# Nanobody design against an Escherichia coli DUF977 family protein

The target is a DUF977 family protein from Escherichia coli: MGAIYTEEQRERLQRHIVDLVRKNGRMTMPQLASTTYASHDSIRRYLKMLVSQGEVYVVSGKGVFLSEGVYREWLASSARKARVIRKTSTKNRVKPEHNRNRLI

The starting nanobody, numbered sequentially along its chain: QVQLVESGGGLVQAGGSLRLSCTASGRTSDIYGIAWFRQAPGKERDRVSAIILEIDVTWYHDSVKGRFTISRDNAKNTVYLQMNSLKPEDTAVYYCAAADPSNLGEPNPYAYWGQGTQVTVSS

Structure prediction before any mutation:
Amino acid sequence: MGAIYTEEQRERLQRHIVDLVRKNGRMTMPQLASTTYASHDSIRRYLKMLVSQGEVYVVSGKGVFLSEGVYREWLASSARKARVIRKTSTKNRVKPEHNRNRLI
Amino acid sequence: QVQLVESGGGLVQAGGSLRLSCTASGRTSDIYGIAWFRQAPGKERDRVSAIILEIDVTWYHDSVKGRFTISRDNAKNTVYLQMNSLKPEDTAVYYCAAADPSNLGEPNPYAYWGQGTQVTVSS
Repeated sequence: MGAIYTEEQRERLQRHIVDLVRKNGRMTMPQLASTTYASHDSIRRYLKMLVSQGEVYVVSGKGVFLSEGVYREWLASSARKARVIRKTSTKNRVKPEHNRNRLI
Repeated sequence: QVQLVESGGGLVQAGGSLRLSCTASGRTSDIYGIAWFRQAPGKERDRVSAIILEIDVTWYHDSVKGRFTISRDNAKNTVYLQMNSLKPEDTAVYYCAAADPSNLGEPNPYAYWGQGTQVTVSS
């Protein structure tokens, strides 16, 4: 359930998506939807346009990045974090999850 | 830190109008966006409308679309919710909340909340 946007507002949203990805390094589909107030369908449409323009790099199941190079750096960093987590979890097993209260 | 103060609530007959105000003070340059939430007794708090301040992109829940309008006055650090054609179903405590840019991407990006203002719509 979203608003109907003018063409100018859609262009501002697309540029804003690029800025969000730049600032955070990686954004997922749920994160983009929650921060821009756009529906998942709208985000998918915007991302298709942005990919065609060379503005972002989308990896299914992984997220949205500014480029393949940024994706590869993220992937390498994620592998290092996974090794640390497995090593810590094996040594000092405690509560494995975070509890969060969600507000709309 | 940011403080938010709502005003403009009250009792109104169905079909009437109210305008809510949310005035921000403190480090207001640290606000990504403002949203209005409402919570009726026994119900969860629901987002009603929102605005991204940098780009003036607005959002409305389907239940209020066409009746409610969010707007802002940058000079007064104030966001408004104009509520027209009010229905008894709109009765709730209305809250404004501000999203901190550092919380974007979190499940709950709203770091700052007002204390709420009661809106009661009689039939």

All structures and binding outcomes here come from computation, not experiment.

## 1. Position 58

Mutating T to A at position 58, in CDR2, is predicted to strengthen binding. Both residues only graze target Y5. Elsewhere, binder I52 gains contact with target H16, while binder G105 loses a backbone hydrogen bond to target Q31. The smaller side chain may let the loop settle differently. This candidate becomes the template, the design on which further mutations are made.

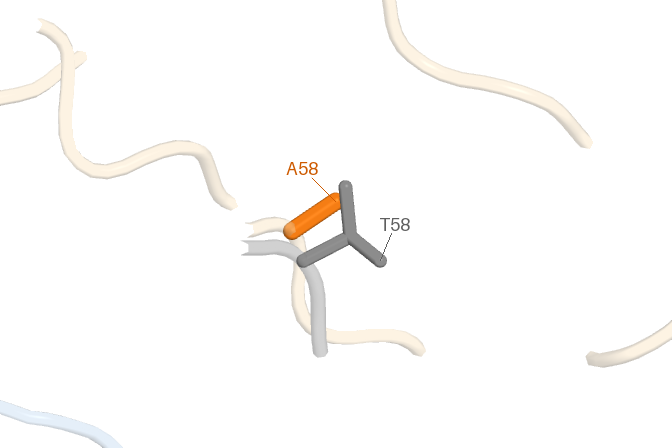
T to A at position 58, with the old side chain gray and the new one orange; target residues, blue in close-ups, are too distant to appear here. These views use one predicted model apiece and draw its polar contacts as dashes; the text goes by what most predictions agree on, which may be fewer bonds.

## 2. Position 58

A to Y at the same position scores below the template. The tyrosine makes a backbone hydrogen bond to target Y5, but binder I52 loses target H16. The ring is probably awkward to accommodate, and alanine stays.

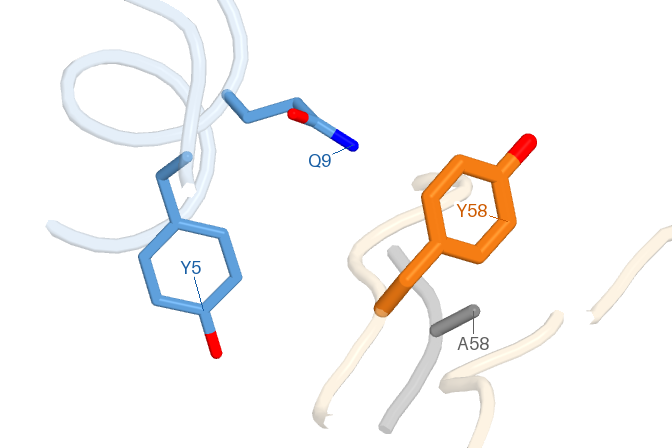
A to Y at position 58, with target Y5 and Q9.

## 3. Position 32

Y to F at position 32, in CDR1, is predicted to weaken binding sharply. The tyrosine lies against target H16 and T35, hydrogen bonding to H16 and to the T35 backbone. Phenylalanine keeps only the T35 packing, and binder V57 also loses target L13. Since the two residues differ by just a hydroxyl, that group likely anchors the ring.

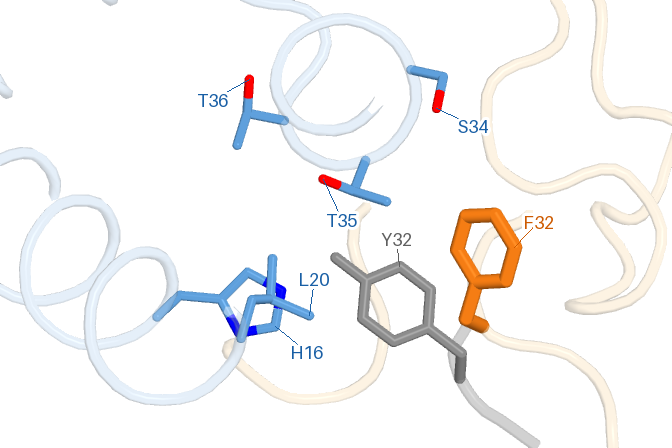
Y to F at position 32, with target H16, L20, S34, T35 and T36.

## 4. Position 52

I to L at position 52, in CDR2, is predicted to be strongly deleterious. Isoleucine nestles against target H16, T36 and Y37, whereas the leucine candidate cannot be placed reliably on the target. The volume is the same, so the position of the branch probably matters.

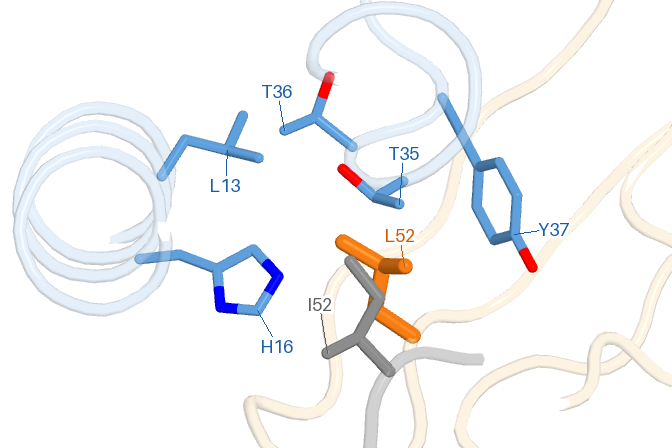
I to L at position 52, with target L13, H16, T35, T36 and Y37.

## 5. Position 104

For L to F at position 104, in CDR3, the predicted effect is negative. Leucine rests on target T35, while phenylalanine reaches target L20 and M27 instead. Meanwhile, binder Y32 loses its packing with target H16 and its hydrogen bonds to H16 and T35. The new hydrophobic contacts seem a poor trade for that anchor.

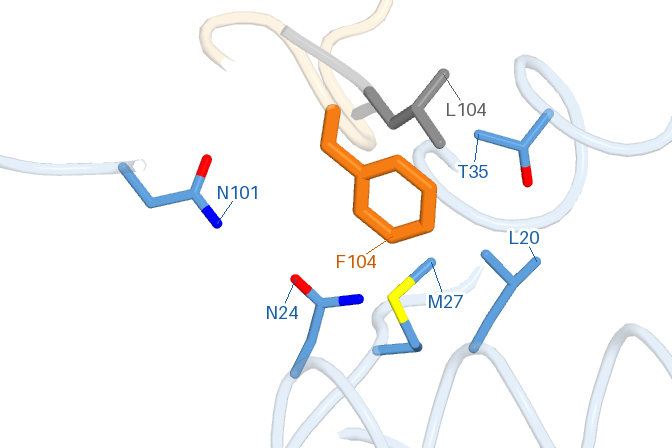
L to F at position 104, with target L20, N24, M27, T35 and N101.

## 6. Position 52

I to V at position 52 scores far below the template. Valine keeps the beta branch but is a carbon shorter, and again no dependable binding arrangement emerges. Together with leucine, this suggests that the surface formed by target H16, T36 and Y37 needs both the length and the shape of isoleucine.

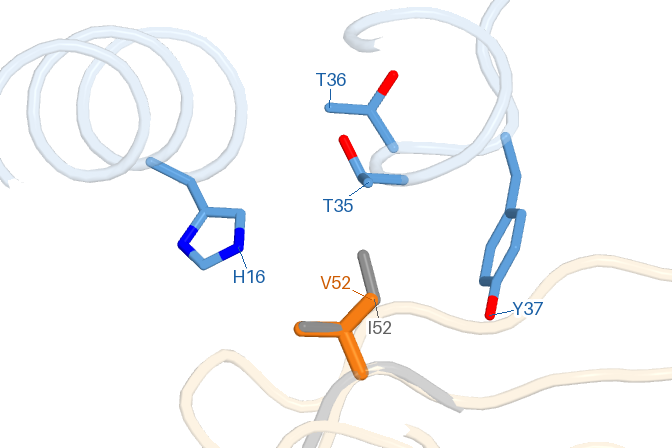
I to V at position 52, with target H16, T35, T36 and Y37.

## 7. Position 57

V to T at position 57, in CDR2, is predicted to weaken binding greatly. Valine sits against target Y5, Q9 and L13, whereas threonine only brushes Y5, T36 and Y37. Binder R47 and Y110 also lose target Y37, and binder I52 loses target H16. Swapping a methyl for a hydroxyl probably suits this largely nonpolar patch poorly.

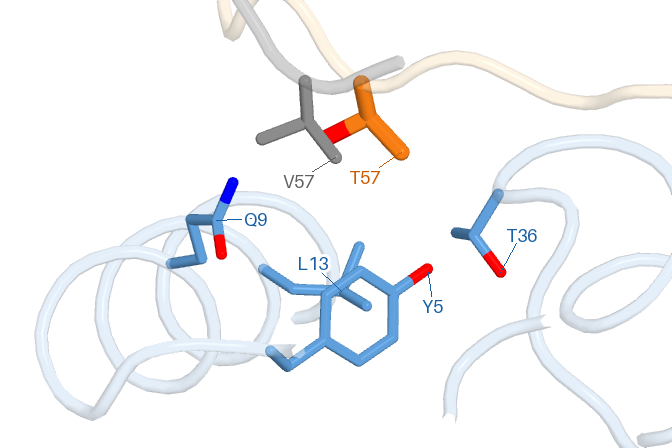
V to T at position 57, with target Y5, Q9, L13 and T36.

## 8. Position 59

The predicted effect of W to E at position 59, in CDR2, is strongly negative. Both side chains contact target Y37, but binder V57 loses target L13. A flexible, charged glutamate is presumably a poor substitute for a broad indole beside an aromatic ring.

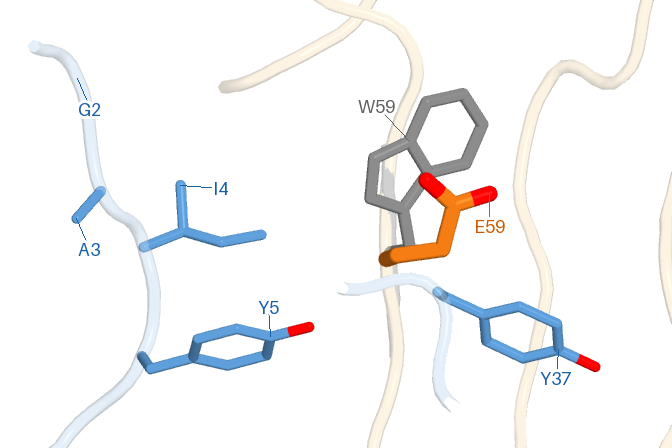
W to E at position 59, with target G2, A3, I4, Y5 and Y37.

## 9. Position 105

G to L at position 105, in CDR3, is predicted to be beneficial. Glycine only skims target Q31, S34 and T35, while leucine fits against N24, M27 and Q31. Binder Y32 and L104 lose their packing with target T35, but the newly covered surface, including the hydrophobic methionine, apparently outweighs this. The template now carries A58 and L105.

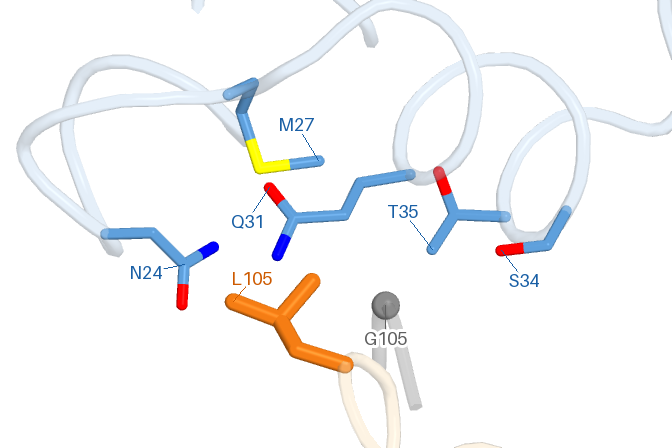
G to L at position 105, with target N24, M27, Q31, S34 and T35.

## 10. Position 56

D to I at position 56, in CDR2, scores well below the template, a large drop. Aspartate makes only glancing contact with target R12, and isoleucine has no persistent partner. Binder R47 loses target Y37, and binder I52 loses target H16. So faint a direct contact hardly explains the result; aspartate may support the loop's shape or offer a favorable charge near the arginine.

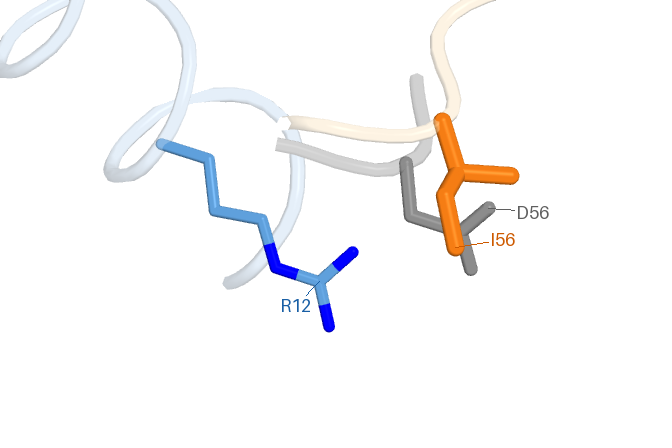
D to I at position 56, with target R12.

## 11. Position 32

Y to N at position 32 is predicted to be highly deleterious. Asparagine holds none of tyrosine's contacts with target H16 and T35. It can form hydrogen bonds but is probably too short to make these. With the phenylalanine result, this argues that the site needs both ring and hydroxyl.

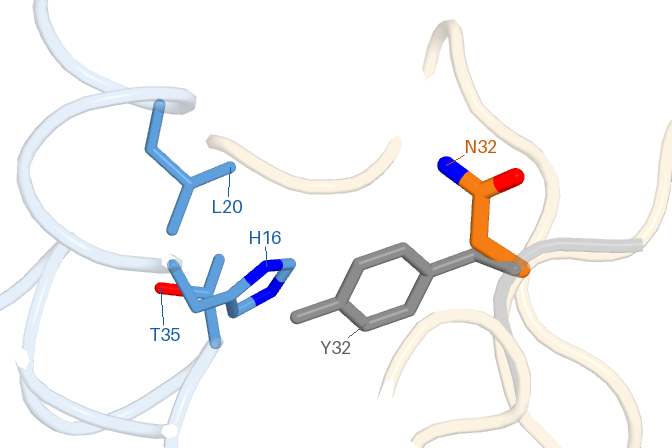
Y to N at position 32, with target H16, L20 and T35.

## 12. Position 58

A to Y at position 58, now alongside L105, is predicted to weaken binding severely. In this template, alanine already makes the backbone hydrogen bond to target Y5. Tyrosine keeps it and adds contact with target M1, but binder I52 loses target H16 and binder K65 loses target G2. Again, bulk here seems to disturb neighboring contacts.

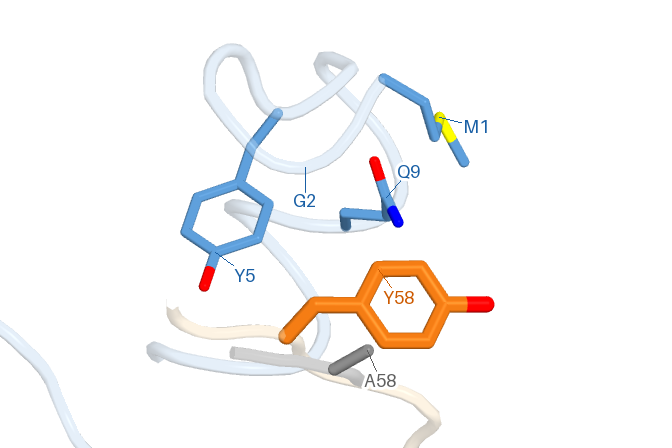
A to Y at position 58, with target M1, G2, Y5 and Q9.

## 13. Position 33

G to S at position 33, in CDR1, scores above the template. Glycine has no stable target contact, whereas serine both touches target Y37 and hydrogen bonds to it. Next door, binder Y32 regains its packing with target T35. A small polar side chain seems to fill unused space, and S33 joins A58 and L105 in the template.

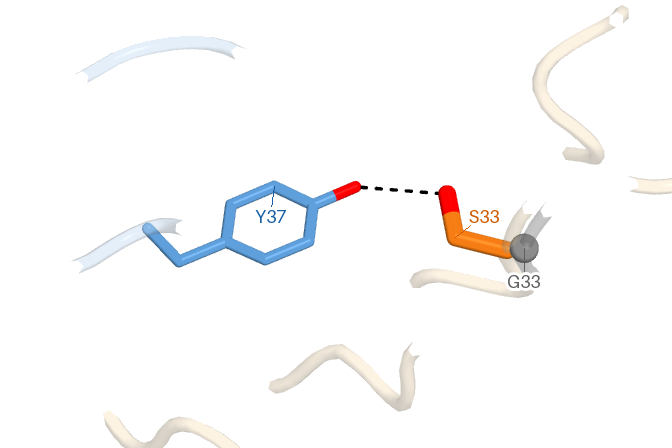
G to S at position 33, with target Y37.

## 14. Position 54

E to K at position 54, in CDR2, is predicted to be neutral. Glutamate lies near target D19, an apparently unfavorable pairing of negative charges. Lysine removes that pairing but scarcely reaches D19, forming no salt bridge. Solvent may screen the charges here, and the template keeps glutamate.

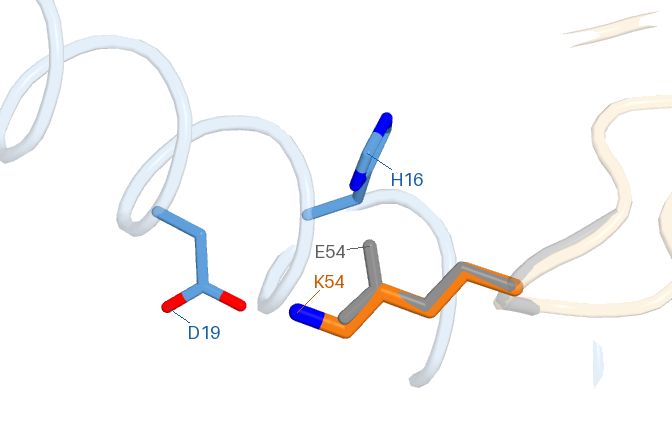
E to K at position 54, with target H16 and D19.

## 15. Position 56

D to G at position 56 has a negative predicted effect. In this template, aspartate's backbone hydrogen bonds to target R12. Glycine loses that bond, binder V57 loses target Q9, and binder R72 comes near the similarly charged target R12. Since isoleucine also fares poorly, aspartate plausibly contributes loop geometry, charge balance or both.

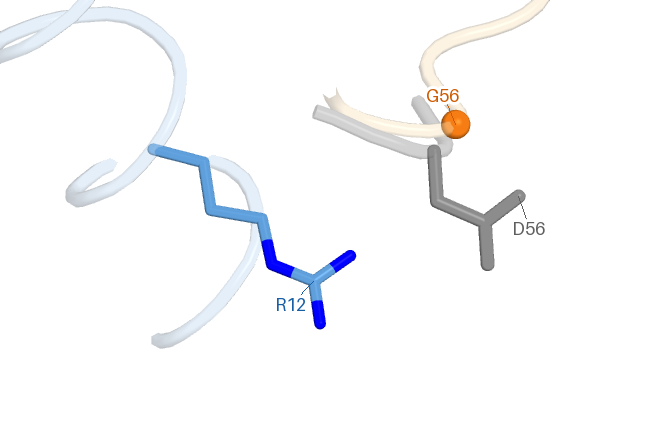
D to G at position 56, with target R12.

## 16. Position 57

V to I at position 57 scores about level with the template. Valine contacts target Y5, Q9, R12 and L13, while isoleucine keeps just Y5 and Q9. Binder I52 also loses target H16, and binder I55 its packing with target R12. These losses do not explain the unchanged outcome, but the contrast with threonine suggests that staying nonpolar matters more than exact size. Valine is retained.

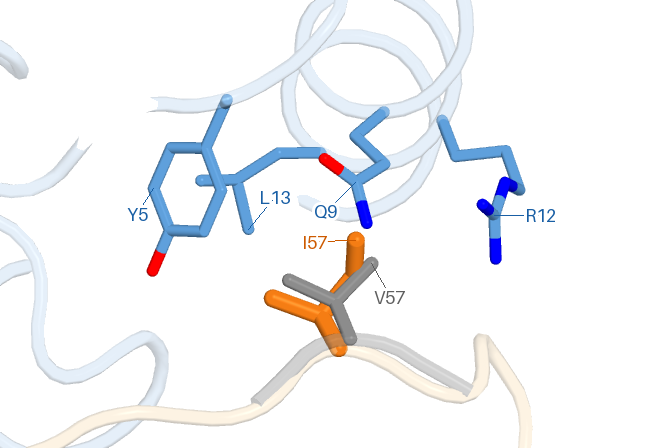
V to I at position 57, with target Y5, Q9, R12 and L13.

## The resulting design

The best design is candidate 13, combining T to A at position 58, G to L at position 105 and G to S at position 33. It scores far above the starting nanobody, with a confidently predicted interface.

Its sequence is: QVQLVESGGGLVQAGGSLRLSCTASGRTSDIYSIAWFRQAPGKERDRVSAIILEIDVAWYHDSVKGRFTISRDNAKNTVYLQMNSLKPEDTAVYYCAAADPSNLLEPNPYAYWGQGTQVTVSS

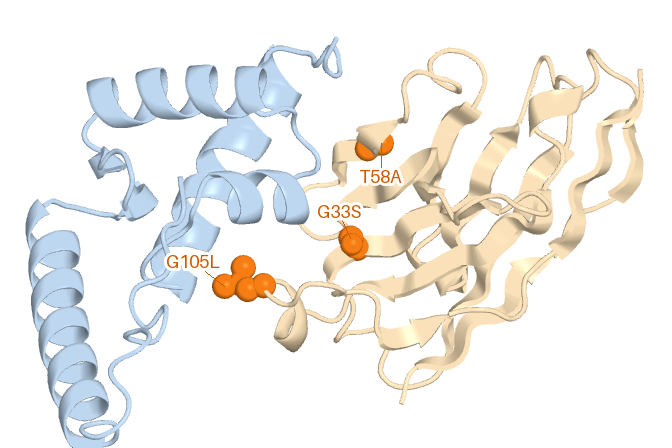
The whole final complex, with the target pale blue, the binder pale orange and the side chains that differ from the start as orange spheres.

## What this target wants from a binder

The predictions favor an interface built around target H16, T35, T36 and Y37. On the binder, that means tyrosine at 32 for reach and hydrogen bonding, and isoleucine at 52 for its shape. Target Y37 is best served by tryptophan at 59 and a small hydrogen-bonding serine at 33, with binder R47, A50 and Y110 completing its surroundings.

Toward target Y5, Q9, R12 and L13, the predictions favor a nonpolar valine or isoleucine at binder position 57, flanked by aspartate at 56 and a small alanine at 58. In CDR3, they favor leucine at 104 against target T35 and at 105 against target N24, M27 and Q31.

They disfavor bulky aromatics at binder positions 58 and 104, a hydroxyl at 57, an acid at 59, isoleucine or glycine at 56, and even conservative changes at 32 and 52. Reversing the charge at 54 brings no predicted gain.